# Mutating a nanobody against a Mesorhizobium hydantoinase B/oxoprolinase domain-containing protein

The target is a hydantoinase B/oxoprolinase domain-containing protein from an unclassified Mesorhizobium.

Target sequence: MPGVPDEVIRACHDAIESAAAPFGATRVRVSSAGLVRQLSRDTISAPVEVSIDYVRQGSVETRQAPIKCELNATGSVIGLT

Starting nanobody, numbered sequentially rather than by an antibody scheme: QVQLQESGGGLVQPGGSLRLSCAASGRTSRSDIKSWFRQAPGKEREFVAVAFSGGALTFYADSVQGRFTVSRDDAKNTVYLQMNSLKPEDTAVYYCAILKFDSRGELIMYWGQGTQVTVSA

Predicted complex (target, then binder):
Amino acid sequence: MPGVPDEVIRACHDAIESAAAPFGATRVRVSSAGLVRQLSRDTISAPVEVSIDYVRQGSVETRQAPIKCELNATGSVIGLT
Amino acid sequence: QVQLQESGGGLVQPGGSLRLSCAASGRTSRSDIKSWFRQAPGKEREFVAVAFSGGALTFYADSVQGRFTVSRDDAKNTVYLQMNSLKPEDTAVYYCAILKFDSRGELIMYWGQGTQVTVSA
């Protein structure tokens, strides 16, 4: 779905991958789920659809969920809601 | 500046159930990633369960899938671990952990003090 710029998708992907790594995630995929919203002067919210793969008993399982990726003025992710 | 306190551990027979609670205080947020780890004697600390996004996205270690359920009540700043069908190999100190992004986007993990769970006949 168009709406979230590619650079924001990449930032959200990298942040989610880092946050999920301690919990056994092996692959993260992120796509746009709508339009970016300005939350404050310094913060935006990017709606994304997230798929996370992890290995379970020798096979790969996937979990999917909508997440709002919150970014500060420099483009760094500061929250996942 | 997050403080975590686990409770609900104890001694239980195989096949029994326990519910662990973890109360969080300090700078908490709905965006915090809330989880449980455990450490058995002589073993490395291992992942048990995690809840992202207010519980919309949860994962479990293979050894506990289908038996344990993580949940969170963000209004009470509390995360829970319901443990059913307990086995002796579940004996461990269970730790609550919260993963947060700081204002610069760096990840910080906060740990509780742990609560002992012992599964023994």
């Amino acid at each position: 779905m168009p709406g979230v710029p590619d650079e924001v998708i990449r930032a959200c992907h990298d942040a989610i991958e880092s946050a999920a790594a301690p919990f056994g995630a092996t692959r993260v995929r992120v796509s746009s789920a709508g339009l970016v919203r300005q939350l404050s002067r310094d913060t935006i919210s990017a709606p994304v659809e997230v798929s996370i793969d992890y290995v379970r008993q020798g096979s790969v399982e996937t979990r999917q969920a909508p997440i709002k990726c919150e970014l500060n003025a420099t483009g760094s992710v500061i929250g996942l809601t | 500046q997050v403080q975590l306190q686990e409770s609900g551990g104890g001694l239980v027979q195989p096949g029994g159930s326990l519910r662990l609670s973890c109360a969080a205080s300090g700078r908490t947020s709905r965006s915090d990633i809330k989880s449980w780890f455990r450490q058995a004697p002589g073993k490395e600390r291992e992942f048990v369960a995690v809840a992202f996004s207010g519980g919309a996205l949860t994962f479990y270690a293979d050894s506990v899938q289908g038996r344990f359920t993580v949940s969170r009540d963000d209004a009470k700043n509390t995360v829970y671990l319901q443990m059913n069908s307990l086995k002796p190999e579940d004996t461990a100190v269970y730790y609550c952990a919260i993963l947060k992004f700081d204002s610069r986007g760096e990840l910080i993990m906060y740990w509780g003090q742990g609560t002992q769970v012992t599964v023994s006949a």

All structures and binding changes here are computed predictions, not measurements.

## I108→Y

The first candidate mutates I108, a residue in the binder's CDR3 with no lasting contact with the target. The binder bearing I108→Y is predicted to stick as well as the starting design, which remains the running best.

The tyrosine finds no partner either, which probably explains the indifference. Binder F101 slips off target V77 and binder M109 off target P22, at no evident cost.

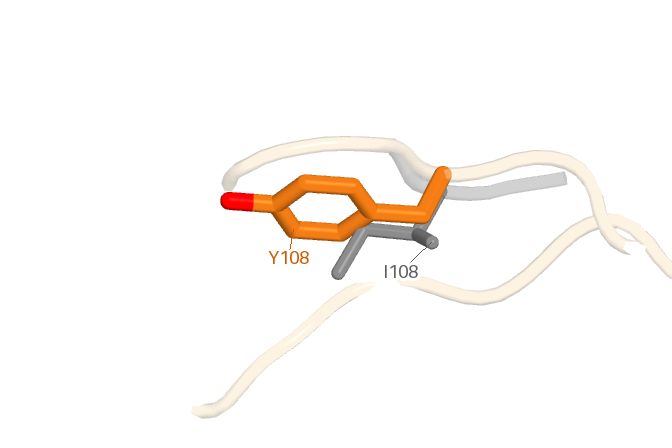
I108→Y, with the old side chain gray and the new one orange; target residues, blue in these close-ups, are too distant to appear here. These views use one predicted model apiece and draw its polar contacts as dashes; the description keeps to bonds found in a majority of the models.

## G54→S and E106→K

Neither G54 in CDR2 nor E106 in CDR3 touches the target consistently. With G54→S and E106→K, the modelled binder holds the target more firmly, and both mutations are carried forward.

The new residues make no stable contacts, so the interface offers no explanation. Serine might restrain CDR2, or the charge reversal might improve the electrostatics, but I cannot separate the two.

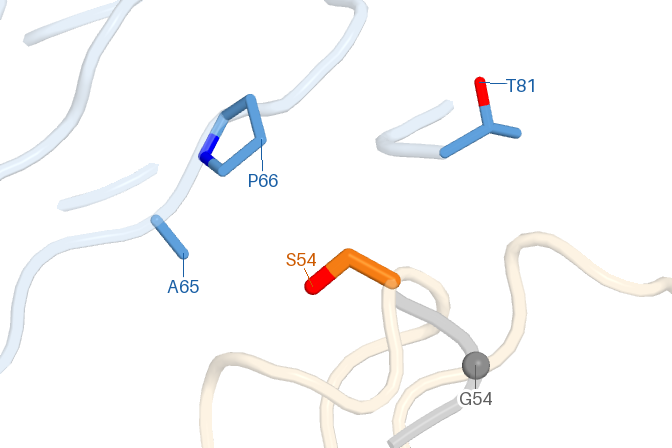
G54→S, with target A65, P66 and T81.

## S53→G and A56→G

In CDR2, S53 hydrogen-bonds to the backbone of target L80 and T81 and rests against the latter, while binder A56 grazes target A65. The double-glycine variant is predicted to engage less strongly than the running best, and is dropped.

G53 only brushes target L80 and T81, and binder G56 has no regular partner. Losing the serine hydroxyl is a plausible cause, though the added glycines may also loosen the loop.

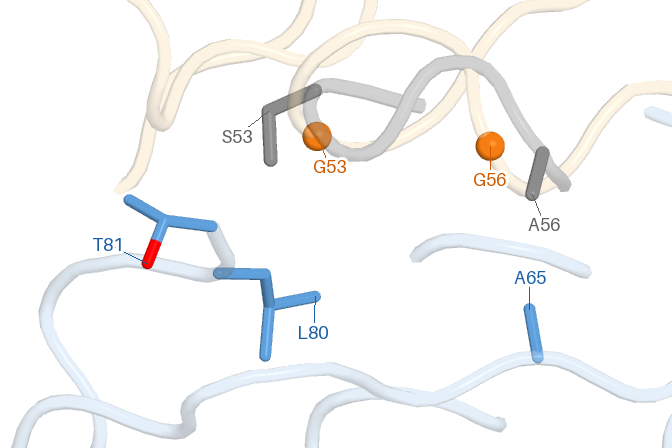
S53→G and A56→G, with target A65, L80 and T81.

## S103→L

S103 in CDR3 uses its backbone to hydrogen-bond with target N72. As I read the prediction, S103→L is a non-event for binding, so the serine stays.

Leucine keeps the same bond. That makes sense for a main-chain interaction, which can survive a new side chain as long as the loop keeps its shape.

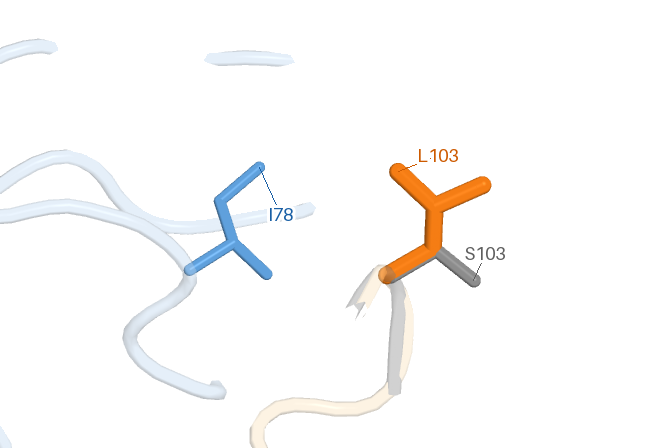
S103→L, with target I78.

## R104→H and G105→L

Further along CDR3, R104 lightly touches target N72 and S76, and binder G105 skims target S76, V77 and I78. Carrying R104→H and G105→L, the binder falls far short of the running best in computed binding, and neither mutation is kept.

L105 now lies against target S76 and I78, but binder H104 has no stable contact, and the bond from binder S103 to target N72 disappears. Glycine allows backbone angles that leucine disfavors, so I suspect a distorted turn, although the loss of arginine may contribute.

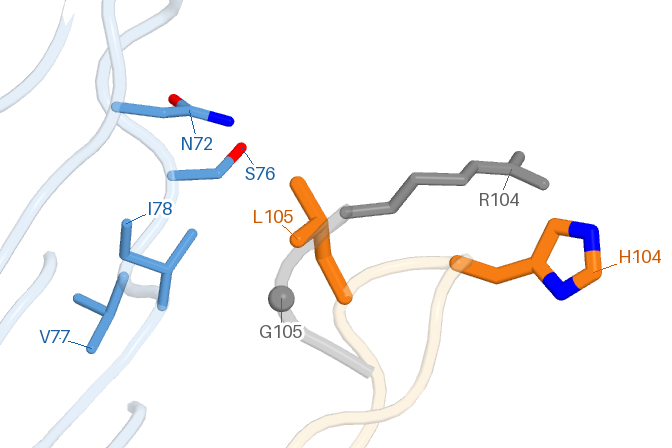
R104→H and G105→L, with target N72, S76, V77 and I78.

## F52→L

The ring of F52 in CDR2 spans a hydrophobic patch formed by target A19, A20, F23 and L80. The binder bearing F52→L is expected to stick far worse than the running best, so phenylalanine stays.

Leucine holds none of those contacts, and CDR3 also loses packing against target S18, A19 and V77. Hydrophobicity alone seems insufficient: the position probably needs the ring's reach and flat face.

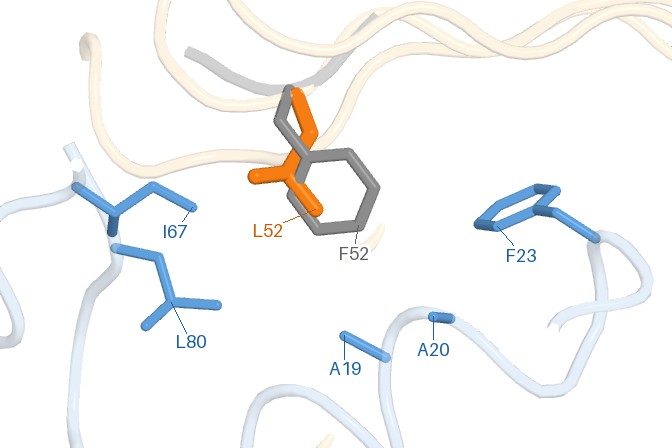
F52→L, with target A19, A20, F23, I67 and L80.

## S35→V

S35 in CDR1 sits against target F23. With S35→V, the binder grips the target more firmly in the model, and this candidate becomes the running best.

Valine meets the same ring, now with a small nonpolar surface in place of a hydroxyl, which is likely a better match for an aromatic partner. The gain comes even though binder I33 and F37 lose their packing against target F23.

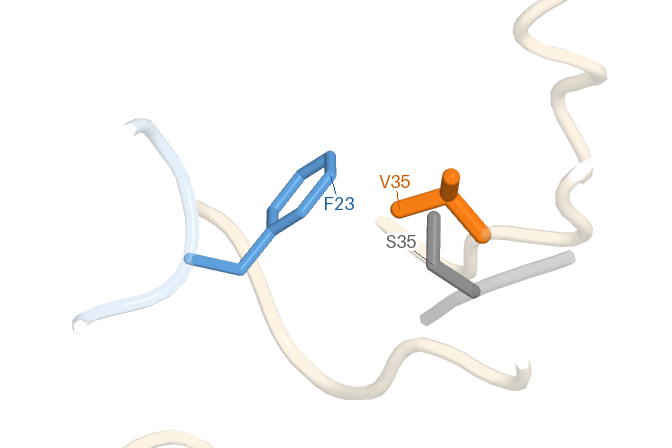
S35→V, with target F23.

## F101→Y

F101 in CDR3 nestles among target A15, on the helix, and target I78 and L80, on a strand. The F101→Y variant is computed to engage much less strongly than the running best, and is set aside.

Tyrosine lies along target V77 through L80 but gives up target A15, while binder L107 loses target S18. My inference is that the hydroxyl fits poorly in this nonpolar space and shifts the ring away from the helix.

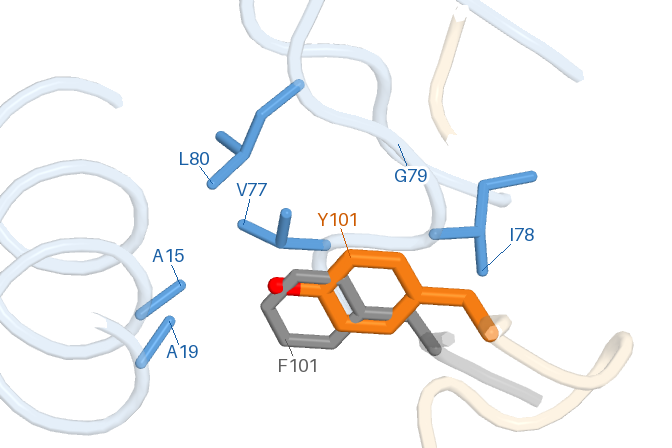
F101→Y, with target A15, A19, V77, I78, G79 and L80.

## F59→W and G105→M

F59 in CDR2 rests on target I52 and Y54, while binder G105 skims target S76, V77 and I78. Going by the prediction, F59→W with G105→M is a large loss for binding, and the running best stands.

Tryptophan keeps the old partners, adds target A20 and F23, and hydrogen-bonds to the latter's backbone. Methionine merely grazes target V77, and the bond from binder S103 to target N72 breaks again. Both candidates that replace G105 lose this bond, which casts suspicion on removing the glycine, though neither isolates it. Extra contacts evidently do not guarantee a better design.

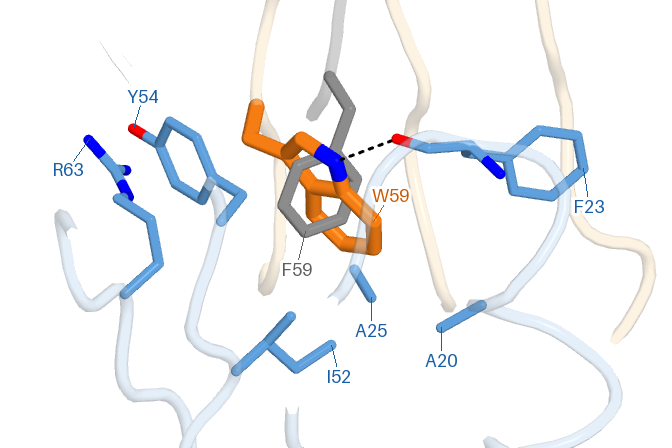
F59→W, with target A20, F23, A25, I52, Y54 and R63.

## I33→T

In the running best, I33 of CDR1 makes only glancing contact with target A19. The binder carrying I33→T badly underperforms the running best in predicted binding, so isoleucine is retained.

Threonine has no persistent target contact, and small gains and losses appear elsewhere. These hardly explain so large an effect. Perhaps isoleucine supports the surrounding loops in a way that a smaller, polar residue cannot.

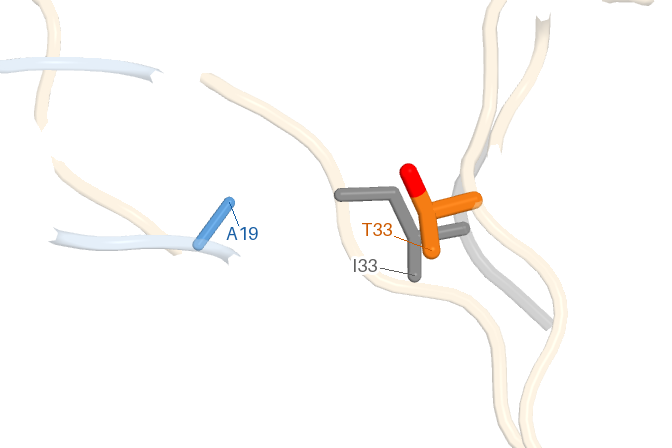
I33→T, with target A19.

## L107→V

L107 in CDR3 leans on S18 and A19 of the target helix. In the model, the binder bearing L107→V sticks worse than the running best, and the mutation is dropped.

Valine still reaches target S18 but loses target A19. Being a carbon shorter, it probably covers less of the helix, and contacts gained elsewhere do not make up the difference.

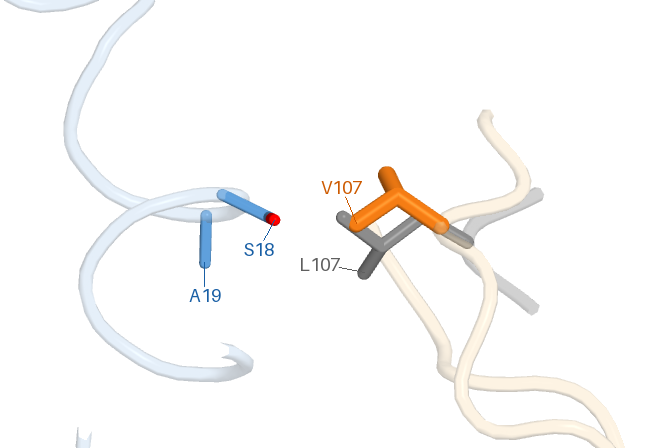
L107→V, with target S18 and A19.

## V50→M

V50 in CDR2 is another of the side chains surrounding target F23. With V50→M, the binder is predicted to hold the target far less firmly, so valine stays.

Methionine still contacts that ring, but binder F52 comes off target A20. The longer chain may crowd a space that is already well filled and displace its neighbor.

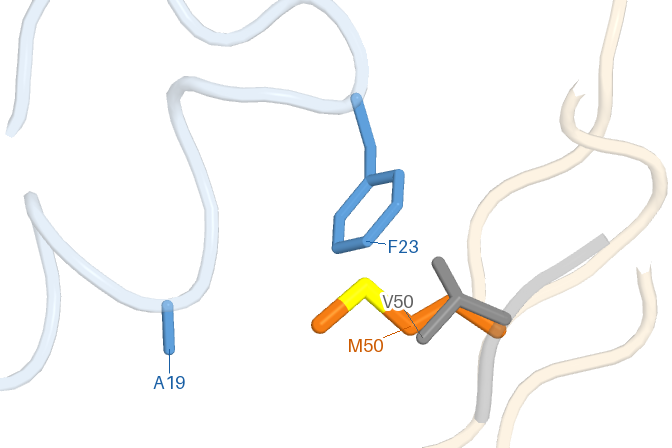
V50→M, with target A19 and F23.

## L99→Y

L99 meets target F23 from CDR3. The L99→Y variant is expected to engage far less strongly than the running best, and is not kept.

Tyrosine retains target F23 and adds target P22, while binder L57 loses target I67. The contacts give no clear cause, but a bulky, polar-tipped ring may be hard to accommodate in this hydrophobic cluster.

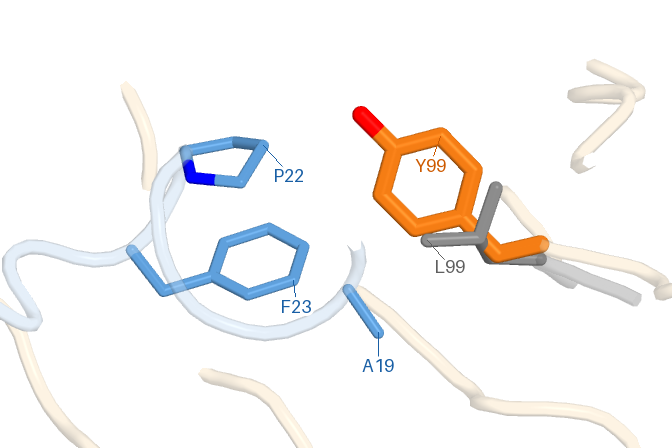
L99→Y, with target A19, P22 and F23.

## D102→A

D102 in CDR3 only just reaches target I78. On the computed evidence, D102→A is a major loss for binding, and aspartate remains.

Alanine brushes target V77 and I78, and no contact is lost elsewhere, so the interface does not account for the result. Aspartate often stabilizes turns by hydrogen-bonding to nearby backbone amides, and it may do that here.

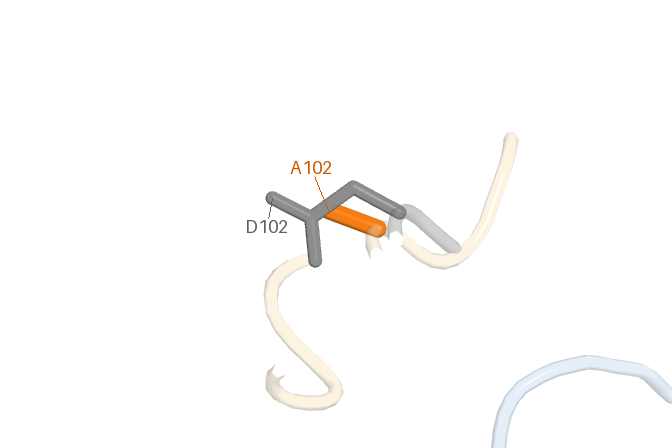
D102→A, with no target residue near enough to be drawn.

## T58→D

T58 in CDR2 makes a backbone hydrogen bond to target R63. Carrying T58→D, the binder outperforms the running best in modelled binding and takes its place.

Aspartate preserves that bond. Next door, binder L57 trades target I52 and I67 for target R63 and Q64, and binder S53 gains a bond to the backbone of target T81. A negative charge near the arginine is plausibly favorable, although no salt bridge appears, and the resettling of CDR2 could matter as much.

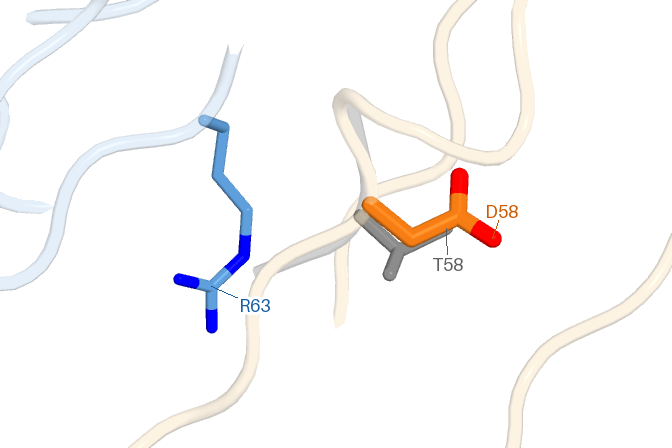
T58→D, with target R63.

## F52→V and F59→D

Binder F52 now rests on target A20, and binder F59 lies against target Y54, R56 and R63. The binder bearing F52→V and F59→D is predicted to stick far worse than the running best, so both rings stay.

Valine only grazes target I67. Aspartate keeps target Y54 and forms salt bridges with both target arginines, but binder Y60 loses its backbone bond to target R56. The ion pairs apparently cannot offset the lost aromatic packing. Since F52→L alone is already very costly, I cannot say how much blame belongs to F59→D.

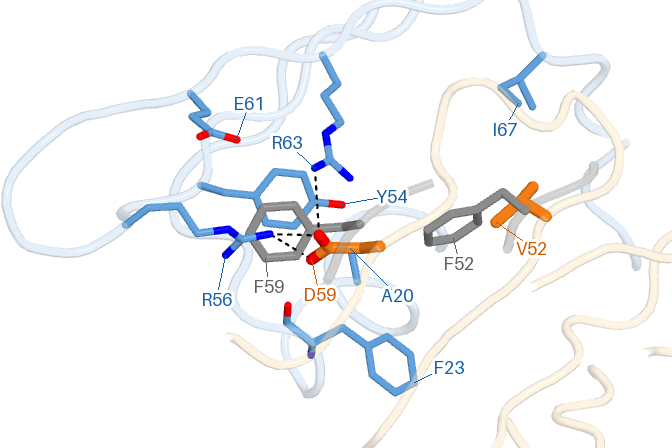
F52→V and F59→D, with target A20, F23, Y54, R56, E61, R63 and I67.

## S54→D

S54, introduced earlier in CDR2, now lightly touches target A65 and P66. With S54→D, the modelled binder holds the target much less firmly, and serine is kept.

Aspartate makes no lasting contact, while binder L57 regains target I52 and I67. The contacts leave the size of the loss unexplained, though a charge with no partner beside a nonpolar surface could unsettle the loop.

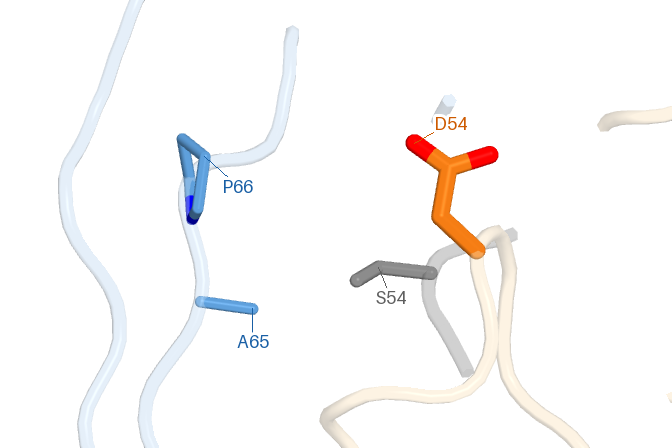
S54→D, with target A65 and P66.

## The final design: S35→V, G54→S, T58→D and E106→K

The best design overall is the T58→D candidate, which also carries S35→V, G54→S and E106→K. It is predicted to bind far better than the starting nanobody, and its interface is modelled with confidence.

Final sequence: QVQLQESGGGLVQPGGSLRLSCAASGRTSRSDIKVWFRQAPGKEREFVAVAFSSGALDFYADSVQGRFTVSRDDAKNTVYLQMNSLKPEDTAVYYCAILKFDSRGKLIMYWGQGTQVTVSA

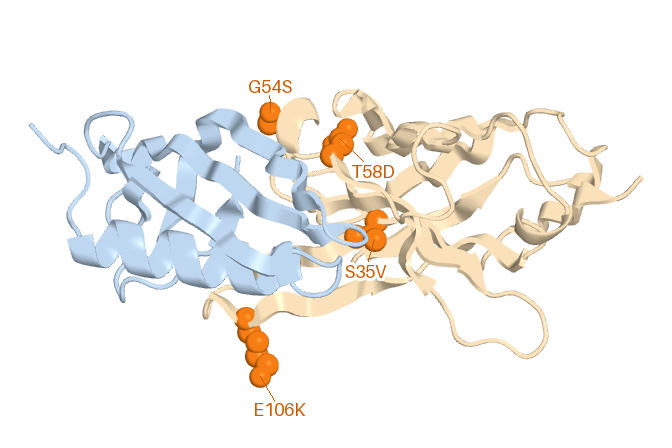
The final complex, with the target pale blue, the binder pale orange and the side chains that differ from the start as orange spheres.

## What this target wants from a binder

The predictions favor a snug hydrophobic cup around target F23, built from binder V35, F47, V50 and L99. Modest aliphatic side chains suit it: valine beats serine at 35, whereas methionine at 50 and tyrosine at 99 fare much worse. Along the target helix, they favor phenylalanine at binder 52, leucine over valine at 107, and phenylalanine over tyrosine at 101, where the ring bridges target A15, I78 and L80.

Around target R56 and R63, the favored binder combines packing by F59, a salt bridge from D62, a hydrogen bond from Q65 and backbone bonds from D58 and Y60. Charge needs careful placement, since aspartate helps at binder 58 and hurts badly at 54. At the target's C-terminal end, binder S31 supplies packing and binder S53 a hydrogen bond to the main chain.

The predictions also favor keeping binder I33, D102 and probably G105, which make little contact but may hold the loops in shape. Binder positions 103 and 108 tolerate the substitutions tried. Elsewhere, the models argue against adding bulk simply to gain contacts.